This site on a PAS domain-containing protein from Alphaproteobacteria poses a mixed chemical problem. Aromatic, aliphatic and sulfur-containing side chains from helices and strands lie beside loops that carry both positive and negative charges, so a binder has to cover nonpolar surface while accommodating the polar groups around it. All structures and binding outcomes described here are computed, and no measured affinity supports them.

Target sequence: MPVPYSKLLRHILLVDVAEGQHKLRVRLMGTRLVNCFDRDLTGQILQNTGSDPLGSVLAGYCRSALQERHPVAFGPMQCHMQDNDVLIHETLALPLSADMMRINMILMGISSQPRSAIGPLAG

Starting nanobody sequence: QVQLQESGGGLVQAGGSLRLSCAASGILLRKNSVAWYRQTPGKQRERIAIIIGRGFMDYVDSVKGRFTISRDDAKNTMYLQMNSLIPEDTAVYYCNLTRVLPRGSDNFWGRGTQVTVSS

The two are predicted to dock like this:
């Protein structure tokens, strides 16, 4: 069944790429991601180093996509949404170009499912 | 005073497993970003696993599928389960906690624990 656009936006991160790939600005951070990270970085510049571990992780994903110039996948990884729930996340980072020359945006989507939906861990 | 204490390091044969622990006092792990780093002689310390926010977890490629970071909030303790160890995993492993502030951050480090993987 198709998912309404508003529900899809909850799972995406859009990052603008400027200044020869040196400037990464968060254009949109979906509410599911804000809840998972417990941080909203909308409007902020992502930095490789220093003060914000979330910023550095996301910057790393962005730079990998910029370097590869094709879709890059990250995961699987776990995200705890509630005390008794574990979600398995896969992240896809897509470098995008409006002019077919420069990558000017990175779209990231996070797919997640409860660990219980995957079944028991294999021994 | 904030203290981070690593334990669980040691010598293990290739293919084996170890579980590292990092007990924290003076600060809550669940309120902060927590990570494992490792360092080999002559190289920069690298972050290999991290927990952010409500429990978003990320790993460097070299350890994905083999290492699992976790946090027990009731014990205020972080863990690193290391499986399928290879000699290249030999390093000093450090526990890190980052408290993000409106401007900048505080970083707290443990003393490190040696992990040695023999072939």
């Amino acid at each position: 069944m198709p998912v309404p656009y508003s529900k899809l936006l909850r799972h995406i991160l859009l990052v603008d790429v400027a200044e020869g790939q040196h400037k990464l600005r968060v254009r949109l951070m979906g509410t599911r991601l804000v809840n998972c990270f417990d941080r909203d970085l909308t409007g902020q510049i992502l930095q490789n180093t220093g003060s914000d571990p979330l910023g550095s992780v996301l910057a790393g994903y962005c730079r990998s996509a910029l370097q590869e110039r094709h879709p890059v996948a990250f995961g699987p990884m776990q995200c705890h949404m509630q005390d008794n729930d574990v979600l398995i996340h896969e992240t896809l980072a897509l470098p995008l170009s409006a002019d077919m020359m420069r990558i000017n945006m990175i779209l990231m989507g996070i797919s997640s499912q409860p660990r219980s939906a995957i079944g028991p861990l294999a021994g | 005073q904030v203290q981070l204490q690593e334990s669980g390091g040691g010598l293990v044969q290739a293919g084996g497993s170890l579980r590292l622990s990092c007990a924290a006092s003076g600060i809550l792990l669940r309120k902060n970003s927590v990570a494992w780093y490792r360092q080999t002689p002559g190289k920069q310390r690298e972050r290999i696993a991290i927990i952010i926010g409500r429990g978003f977890m990320d790993y460097v490629d070299s350890v994905k599928g083999r290492f699992t970071i976790s946090r027990d909030d009731a014990k205020n303790t972080m863990y690193l389960q290391m499986n399928s160890l290879i000699p290249e995993d030999t390093a000093v492993y450090y526990c890190n906690l980052t408290r993000v502030l409106p401007r900048g951050s505080d970083n707290f480090w443990g003393r490190g624990t040696q992990v040695t993987v023999s072939s």

Residues are numbered sequentially along each chain, without an antibody numbering scheme. In the starting model, the nanobody's CDR2 supplies much of the contact, reaching target residues that include Phe37, Leu54, Val57, Tyr61 and Met77. CDR1 and CDR3 meet the target around Arg39, Ser51 and Pro53. Each variant makes one substitution in the running best, initially the starting design, and is compared with it.

R103G, in CDR3, is predicted to stabilize the complex. Neither the arginine nor the glycine holds a persistent contact with the target, although binder Phe56 gains packing against target Ile110. The benefit may be indirect, through loop flexibility or the removal of a positive charge, but the contacts do not establish a cause. The substitution is carried forward.

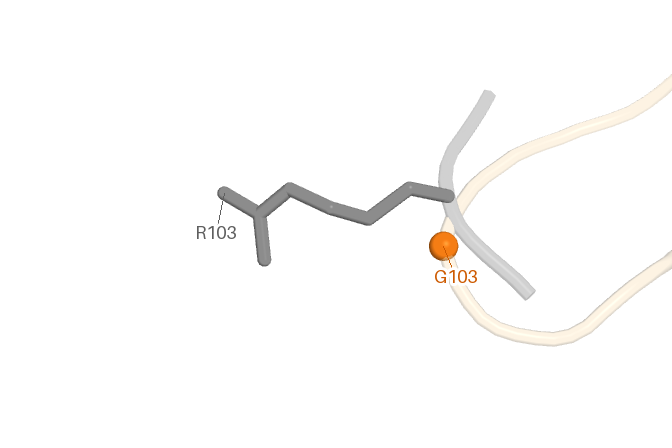
R103G, with no target residue near enough to draw; close-ups show the old side chain in gray, the new one in orange and target residues in blue. Only one of the repeated predictions is pictured each time, with dashes for its possible hydrogen bonds; the text goes by what most predictions agree on, which may be fewer bonds.

G55D, in CDR2, ranks far worse. Binder Gly55 only grazes target Cys79, Met81 and Leu87, and with aspartate there the complex has no reliable modelled arrangement. A carboxylate probably finds neither room nor a polar partner among these nonpolar side chains.

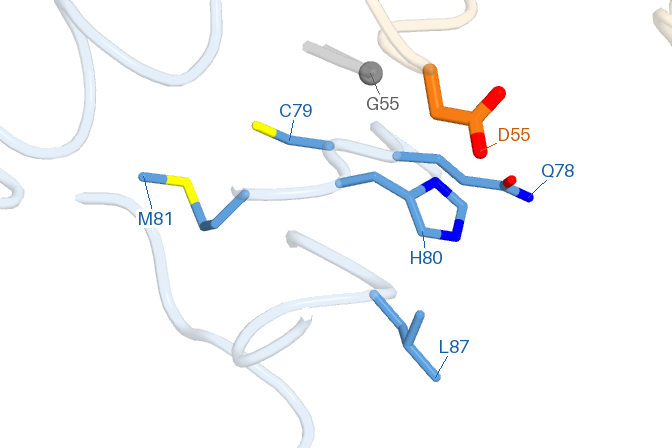
G55D beside target Gln78, Cys79, His80, Met81 and Leu87.

With F56L, also in CDR2, predicted binding is much weaker. The phenylalanine rests against target Phe37, Val57, Tyr61, His89 and Ile110, whereas leucine keeps only Phe37 of these and adds Met77. The binder shifts, and its Ile51 and Met57 lose packing against target Met77, Gln78 and Cys79. Hydrophobicity alone appears insufficient without the shape of the ring.

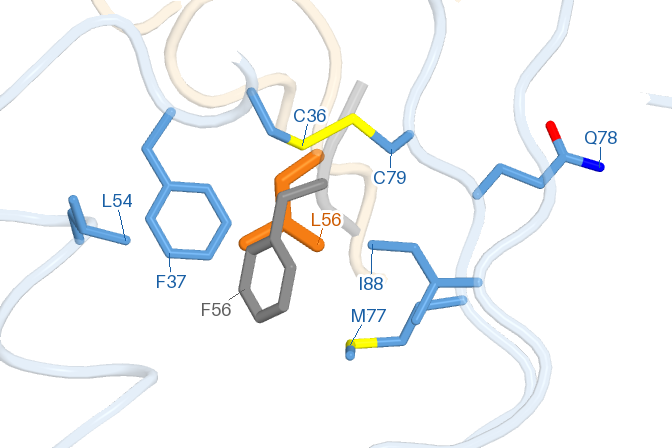
F56L among target Cys36, Phe37, Leu54, Met77, Gln78, Cys79 and Ile88.

F56Y is a much poorer predicted binder, and its placement on the target is uncertain. Tyrosine retains the ring but adds a hydroxyl, which may be too bulky or too costly to bury in the pocket that phenylalanine occupies. Together with the leucine result, this suggests a close match to phenylalanine itself.

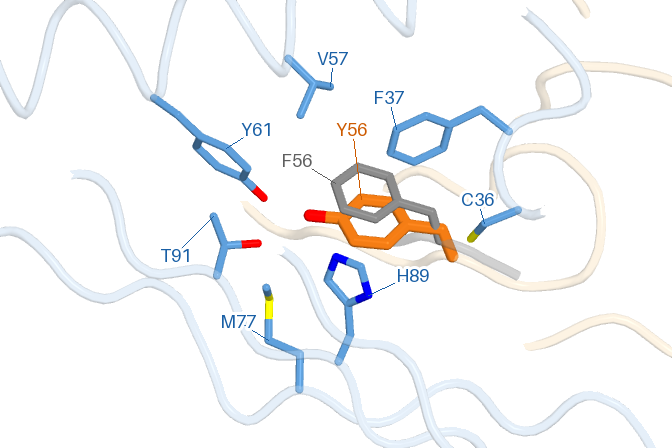
F56Y, overlaid on the earlier design's pose, with target Cys36, Phe37, Val57, Tyr61, Met77, His89 and Thr91.

S105L, in CDR3, is predicted to destabilize the complex severely. The serine lies against target Ser51 and hydrogen-bonds to its backbone, while the leucine variant yields no dependable binding geometry. A small polar residue likely suits this close approach to a target loop better than a branched hydrocarbon does.

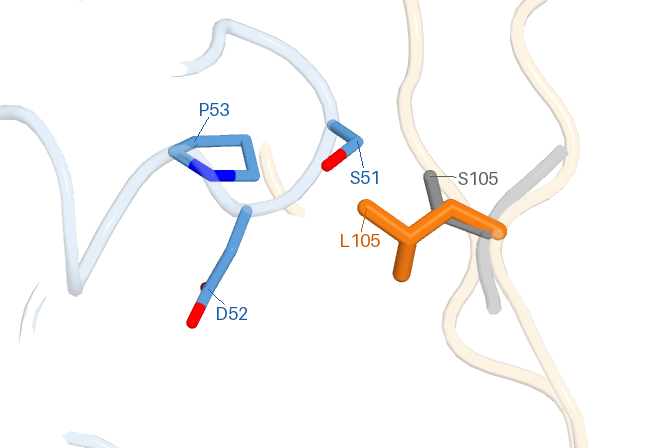
S105L, overlaid on the earlier design's pose, near target Ser51, Asp52 and Pro53.

D58G, in CDR2, is predicted to bind far worse. Binder Asp58 contacts target Val57 and Tyr61 and forms a hydrogen bond with the tyrosine. Glycine has no side chain to do either and may also loosen the backbone, which could explain why this variant cannot be placed with confidence.

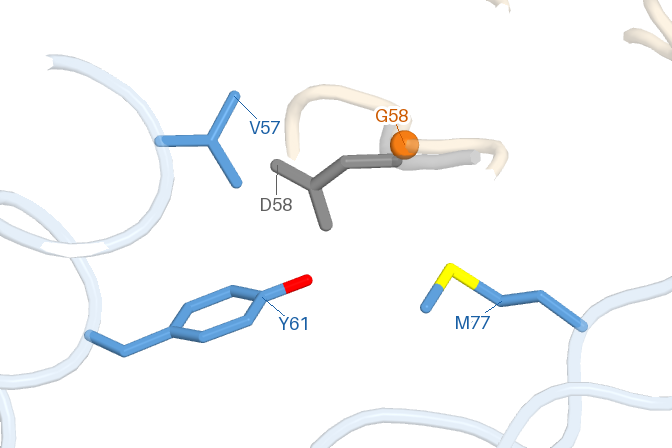
D58G, overlaid on the earlier design's pose, near target Val57, Tyr61 and Met77.

M57A, in CDR2, ranks better. Methionine spreads across target Met77, Gln78, Cys79 and His89, whereas alanine touches just Cys79. Binder Arg54 and Phe56 lose packing against target Cys36 and Ile110, respectively, but framework residues Lys64 and Arg71 now reach target Met77 and Met81. The shorter side chain plausibly lets the framework settle against this strand. M57A joins R103G in the running best.

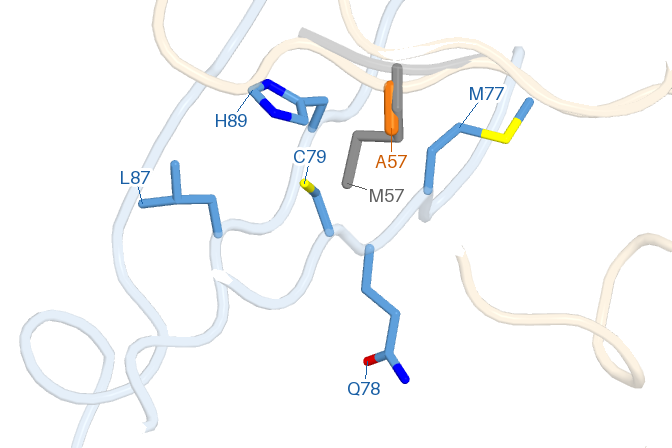
M57A beside target Met77, Gln78, Cys79, Leu87 and His89.

R54K, in CDR2, leaves predicted binding essentially unchanged. Both residues hydrogen-bond to the backbone of target Asn35 and pair their own backbone with that of Cys36. Lysine trades packing on Asn35 for packing and a salt bridge with Asp38, and binder Val100 gains contact with target Asp52. The exchange appears to balance out, and arginine stays.

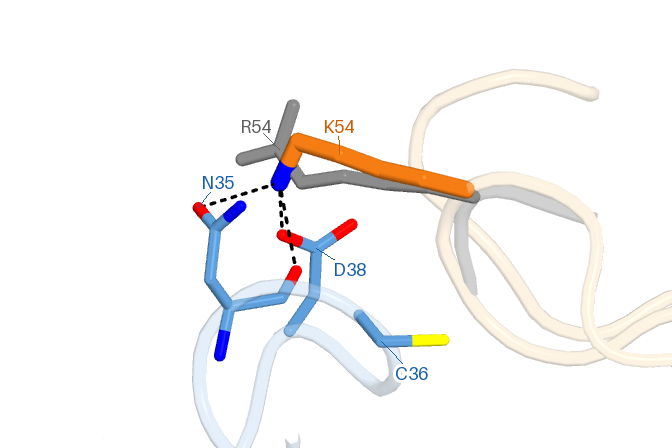
R54K near target Asn35, Cys36 and Asp38.

For I52E, in CDR2, predicted binding is far weaker, and no trustworthy pose emerges. The isoleucine sits against target Leu54, in a nonpolar neighbourhood that includes Phe37 and Val57. Glutamate would probably have to shed its water there without gaining a compensating charge.

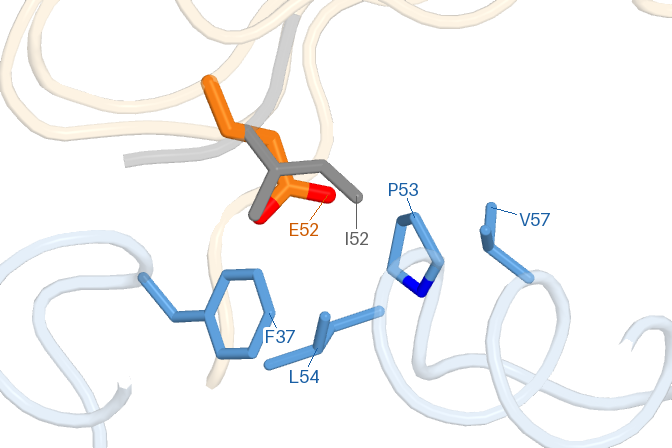
I52E, overlaid on the earlier design's pose, with target Phe37, Pro53, Leu54 and Val57.

S33D, in CDR1, is a better predicted binder. Serine lies against target Pro53, while aspartate instead forms a salt bridge with Arg39, at the price of approaching the like-charged Asp52. Binder Phe56 recovers its contact with target Ile110, and binder Val100 meets target Asp52. The attraction to Arg39 seems to outweigh the nearby repulsion. The running best now carries R103G+M57A+S33D.

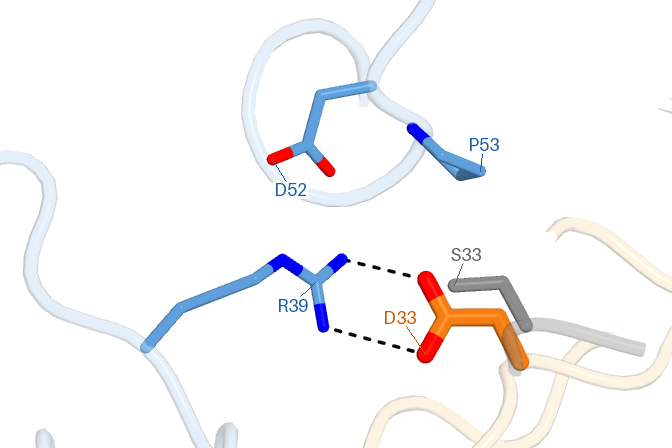
S33D near target Arg39, Asp52 and Pro53.

I52L ranks worse. Leucine preserves the isoleucine's contacts with target Phe37, Leu54 and Val57 and adds Pro53, while binder Arg54 gains packing on target Cys36. The added contacts do not account for the decline. Moving the branch point of the side chain may spoil the fit even though its size and hydrophobicity are conserved.

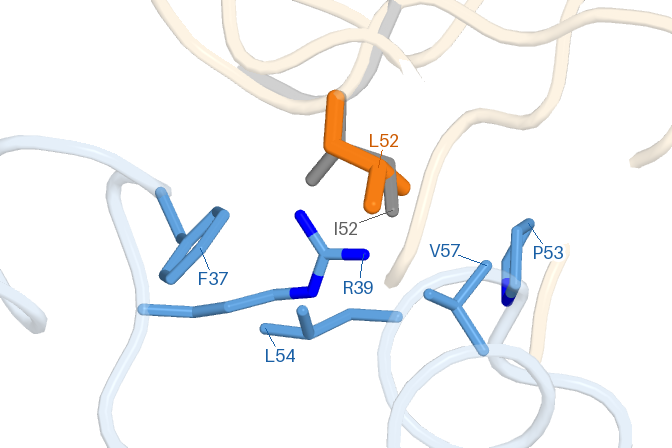
I52L among target Phe37, Arg39, Pro53, Leu54 and Val57.

D58G, now made alongside M57A and S33D, is predicted to destabilize the complex, though less severely than before. The packing against target Val57 and Tyr61 and the hydrogen bond to Tyr61 disappear, leaving glycine in marginal contact with Met77. Binder Arg54 picks up packing on target Cys36, apparently too little to compensate.

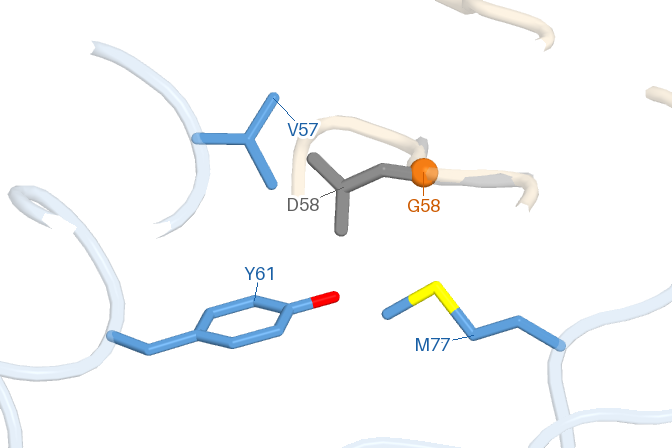
D58G near target Val57, Tyr61 and Met77.

D33R is predicted to bind much worse and gives no convincing docked arrangement. The substitution replaces the acidic partner of target Arg39 with a long, positively charged side chain. Target Asp52 could in principle pair with it, but repulsion from Arg39 and the added bulk probably dominate.

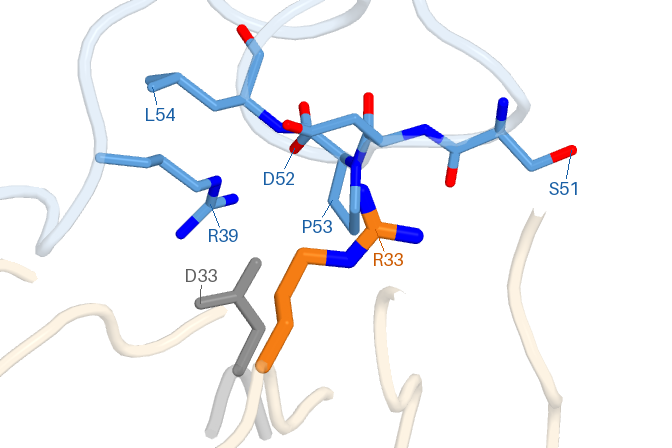
D33R, overlaid on the earlier design's pose, with target Arg39, Ser51, Asp52, Pro53 and Leu54.

G53D, in CDR2, ranks far below the running best. Binder Gly53 skims target Cys36, Phe37, Asp38 and Arg39, and the aspartate variant has no well-defined position on the target. Despite the nearby arginine, there may be too little space for a side chain, and Asp38 could repel the new charge.

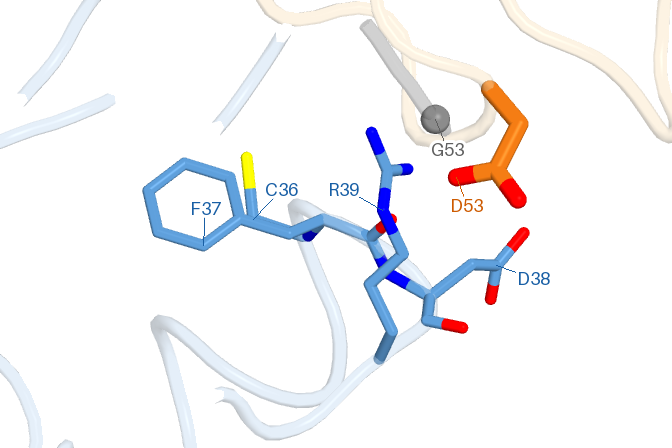
G53D, overlaid on the earlier design's pose, beside target Cys36, Phe37, Asp38 and Arg39.

A57K makes predicted binding much weaker. Lysine gives up the alanine's packing on target Cys79 and only brushes Met77 and Gln78. Binder Ile51 also loses target Cys79, and binder Phe56 loses target His89 and Ile110, although binder Asp33 gains target Pro53. Since methionine also ranks below alanine, a long side chain here probably hinders the seating of CDR2, with charge perhaps adding to the cost.

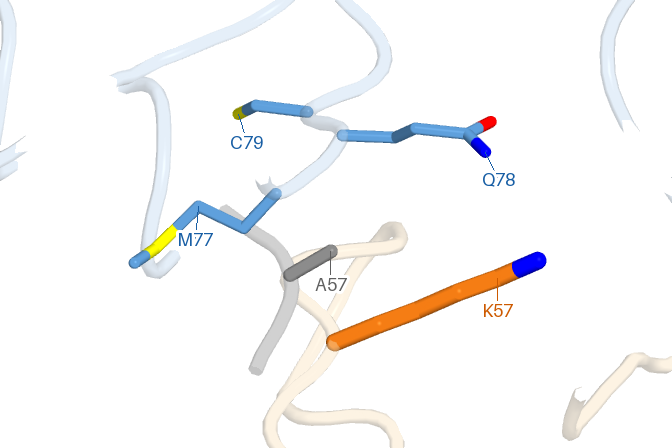
A57K beside target Met77, Gln78 and Cys79.

R54K, repeated with S33D present, again ranks about level with the running best. Lysine retains the backbone pairing with target Cys36 and adds a hydrogen bond to the Asn35 backbone, packing on Cys36 and Asp38, and a salt bridge with Asp38. Binder Phe56 loses contact with target Cys36. The salt bridge may be worth little once the cost of displacing water is paid, and arginine is retained.

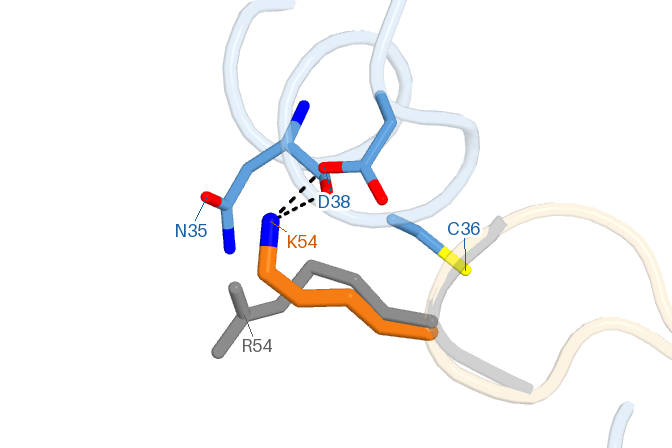
R54K with target Asn35, Cys36 and Asp38.

D58E is a poorer predicted binder. Glutamate, like aspartate, lies against target Val57 and Tyr61 and hydrogen-bonds to Tyr61, so the contacts leave the difference unexplained. The extra methylene may make the same interaction more strained or more costly to hold in place.

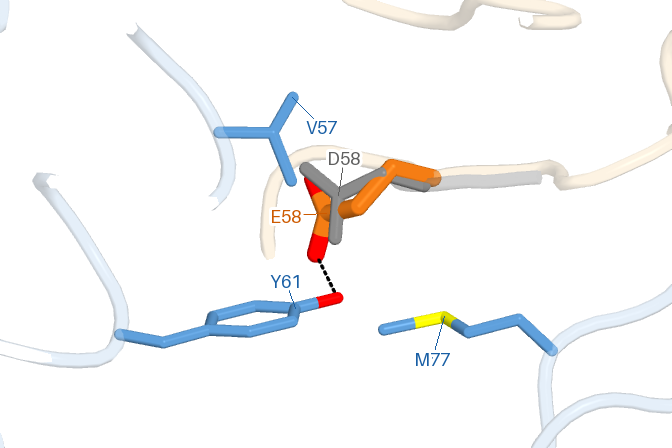
D58E near target Val57, Tyr61 and Met77.

D33E is predicted to destabilize the complex strongly. Glutamate keeps the salt bridge with target Arg39, remains close to Asp52, and adds packing on Pro53 and a hydrogen bond to the Leu54 backbone. However, binder Ile52, Phe56 and Val100 lose their contacts with target Val57, Ile110 and Asp52, respectively. The longer acid appears to gain local interactions at the expense of the wider fit.

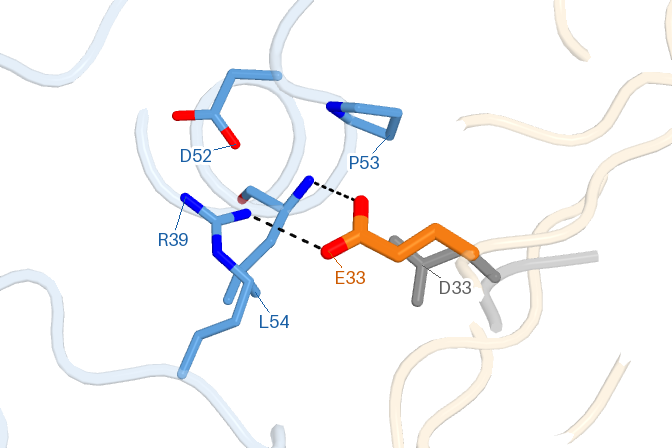
D33E with target Arg39, Asp52, Pro53 and Leu54.

The best design overall is S33D+M57A+R103G, which ranks far better than the starting nanobody and has a confidently modelled interface.

Final nanobody sequence: QVQLQESGGGLVQAGGSLRLSCAASGILLRKNDVAWYRQTPGKQRERIAIIIGRGFADYVDSVKGRFTISRDDAKNTMYLQMNSLIPEDTAVYYCNLTRVLPGGSDNFWGRGTQVTVSS

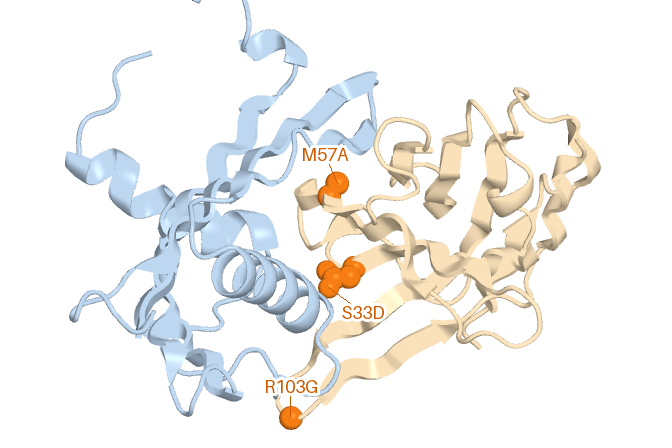
The final complex, with the target in pale blue, the binder in pale orange and side chains that differ from the start as orange spheres.

For this target, the predictions favor a closely fitted CDR2. Binder Phe56 supplies a plain aromatic ring against target Cys36, Phe37, His89 and Ile110, and binder Ile52 supplies a beta-branched hydrocarbon against target Phe37, Leu54 and Val57. Around them, small residues are preferred: glycine at binder positions 53 and 55, alanine at 57 against target Cys79, and serine at 105 beside target Gly50 and Ser51. The framework extends the interface, with binder Ile69 and Arg71 making backbone hydrogen bonds to the target strand bearing His80 and Gln82, although no variant alters those positions.

Short acids are favored at binder position 33, opposite target Arg39, and at 58, opposite target Tyr61. Binder position 54 accepts either arginine or lysine, and glycine is preferred to arginine at 103 without making a lasting contact. The predictions argue against acids at binder positions 52, 53 and 55, long side chains at 33 and 57, leucine at 105, and removal of the side chain at 58. They also disfavor seemingly conservative exchanges at 33, 52, 56 and 58, where side-chain length and shape appear to matter as much as chemical class.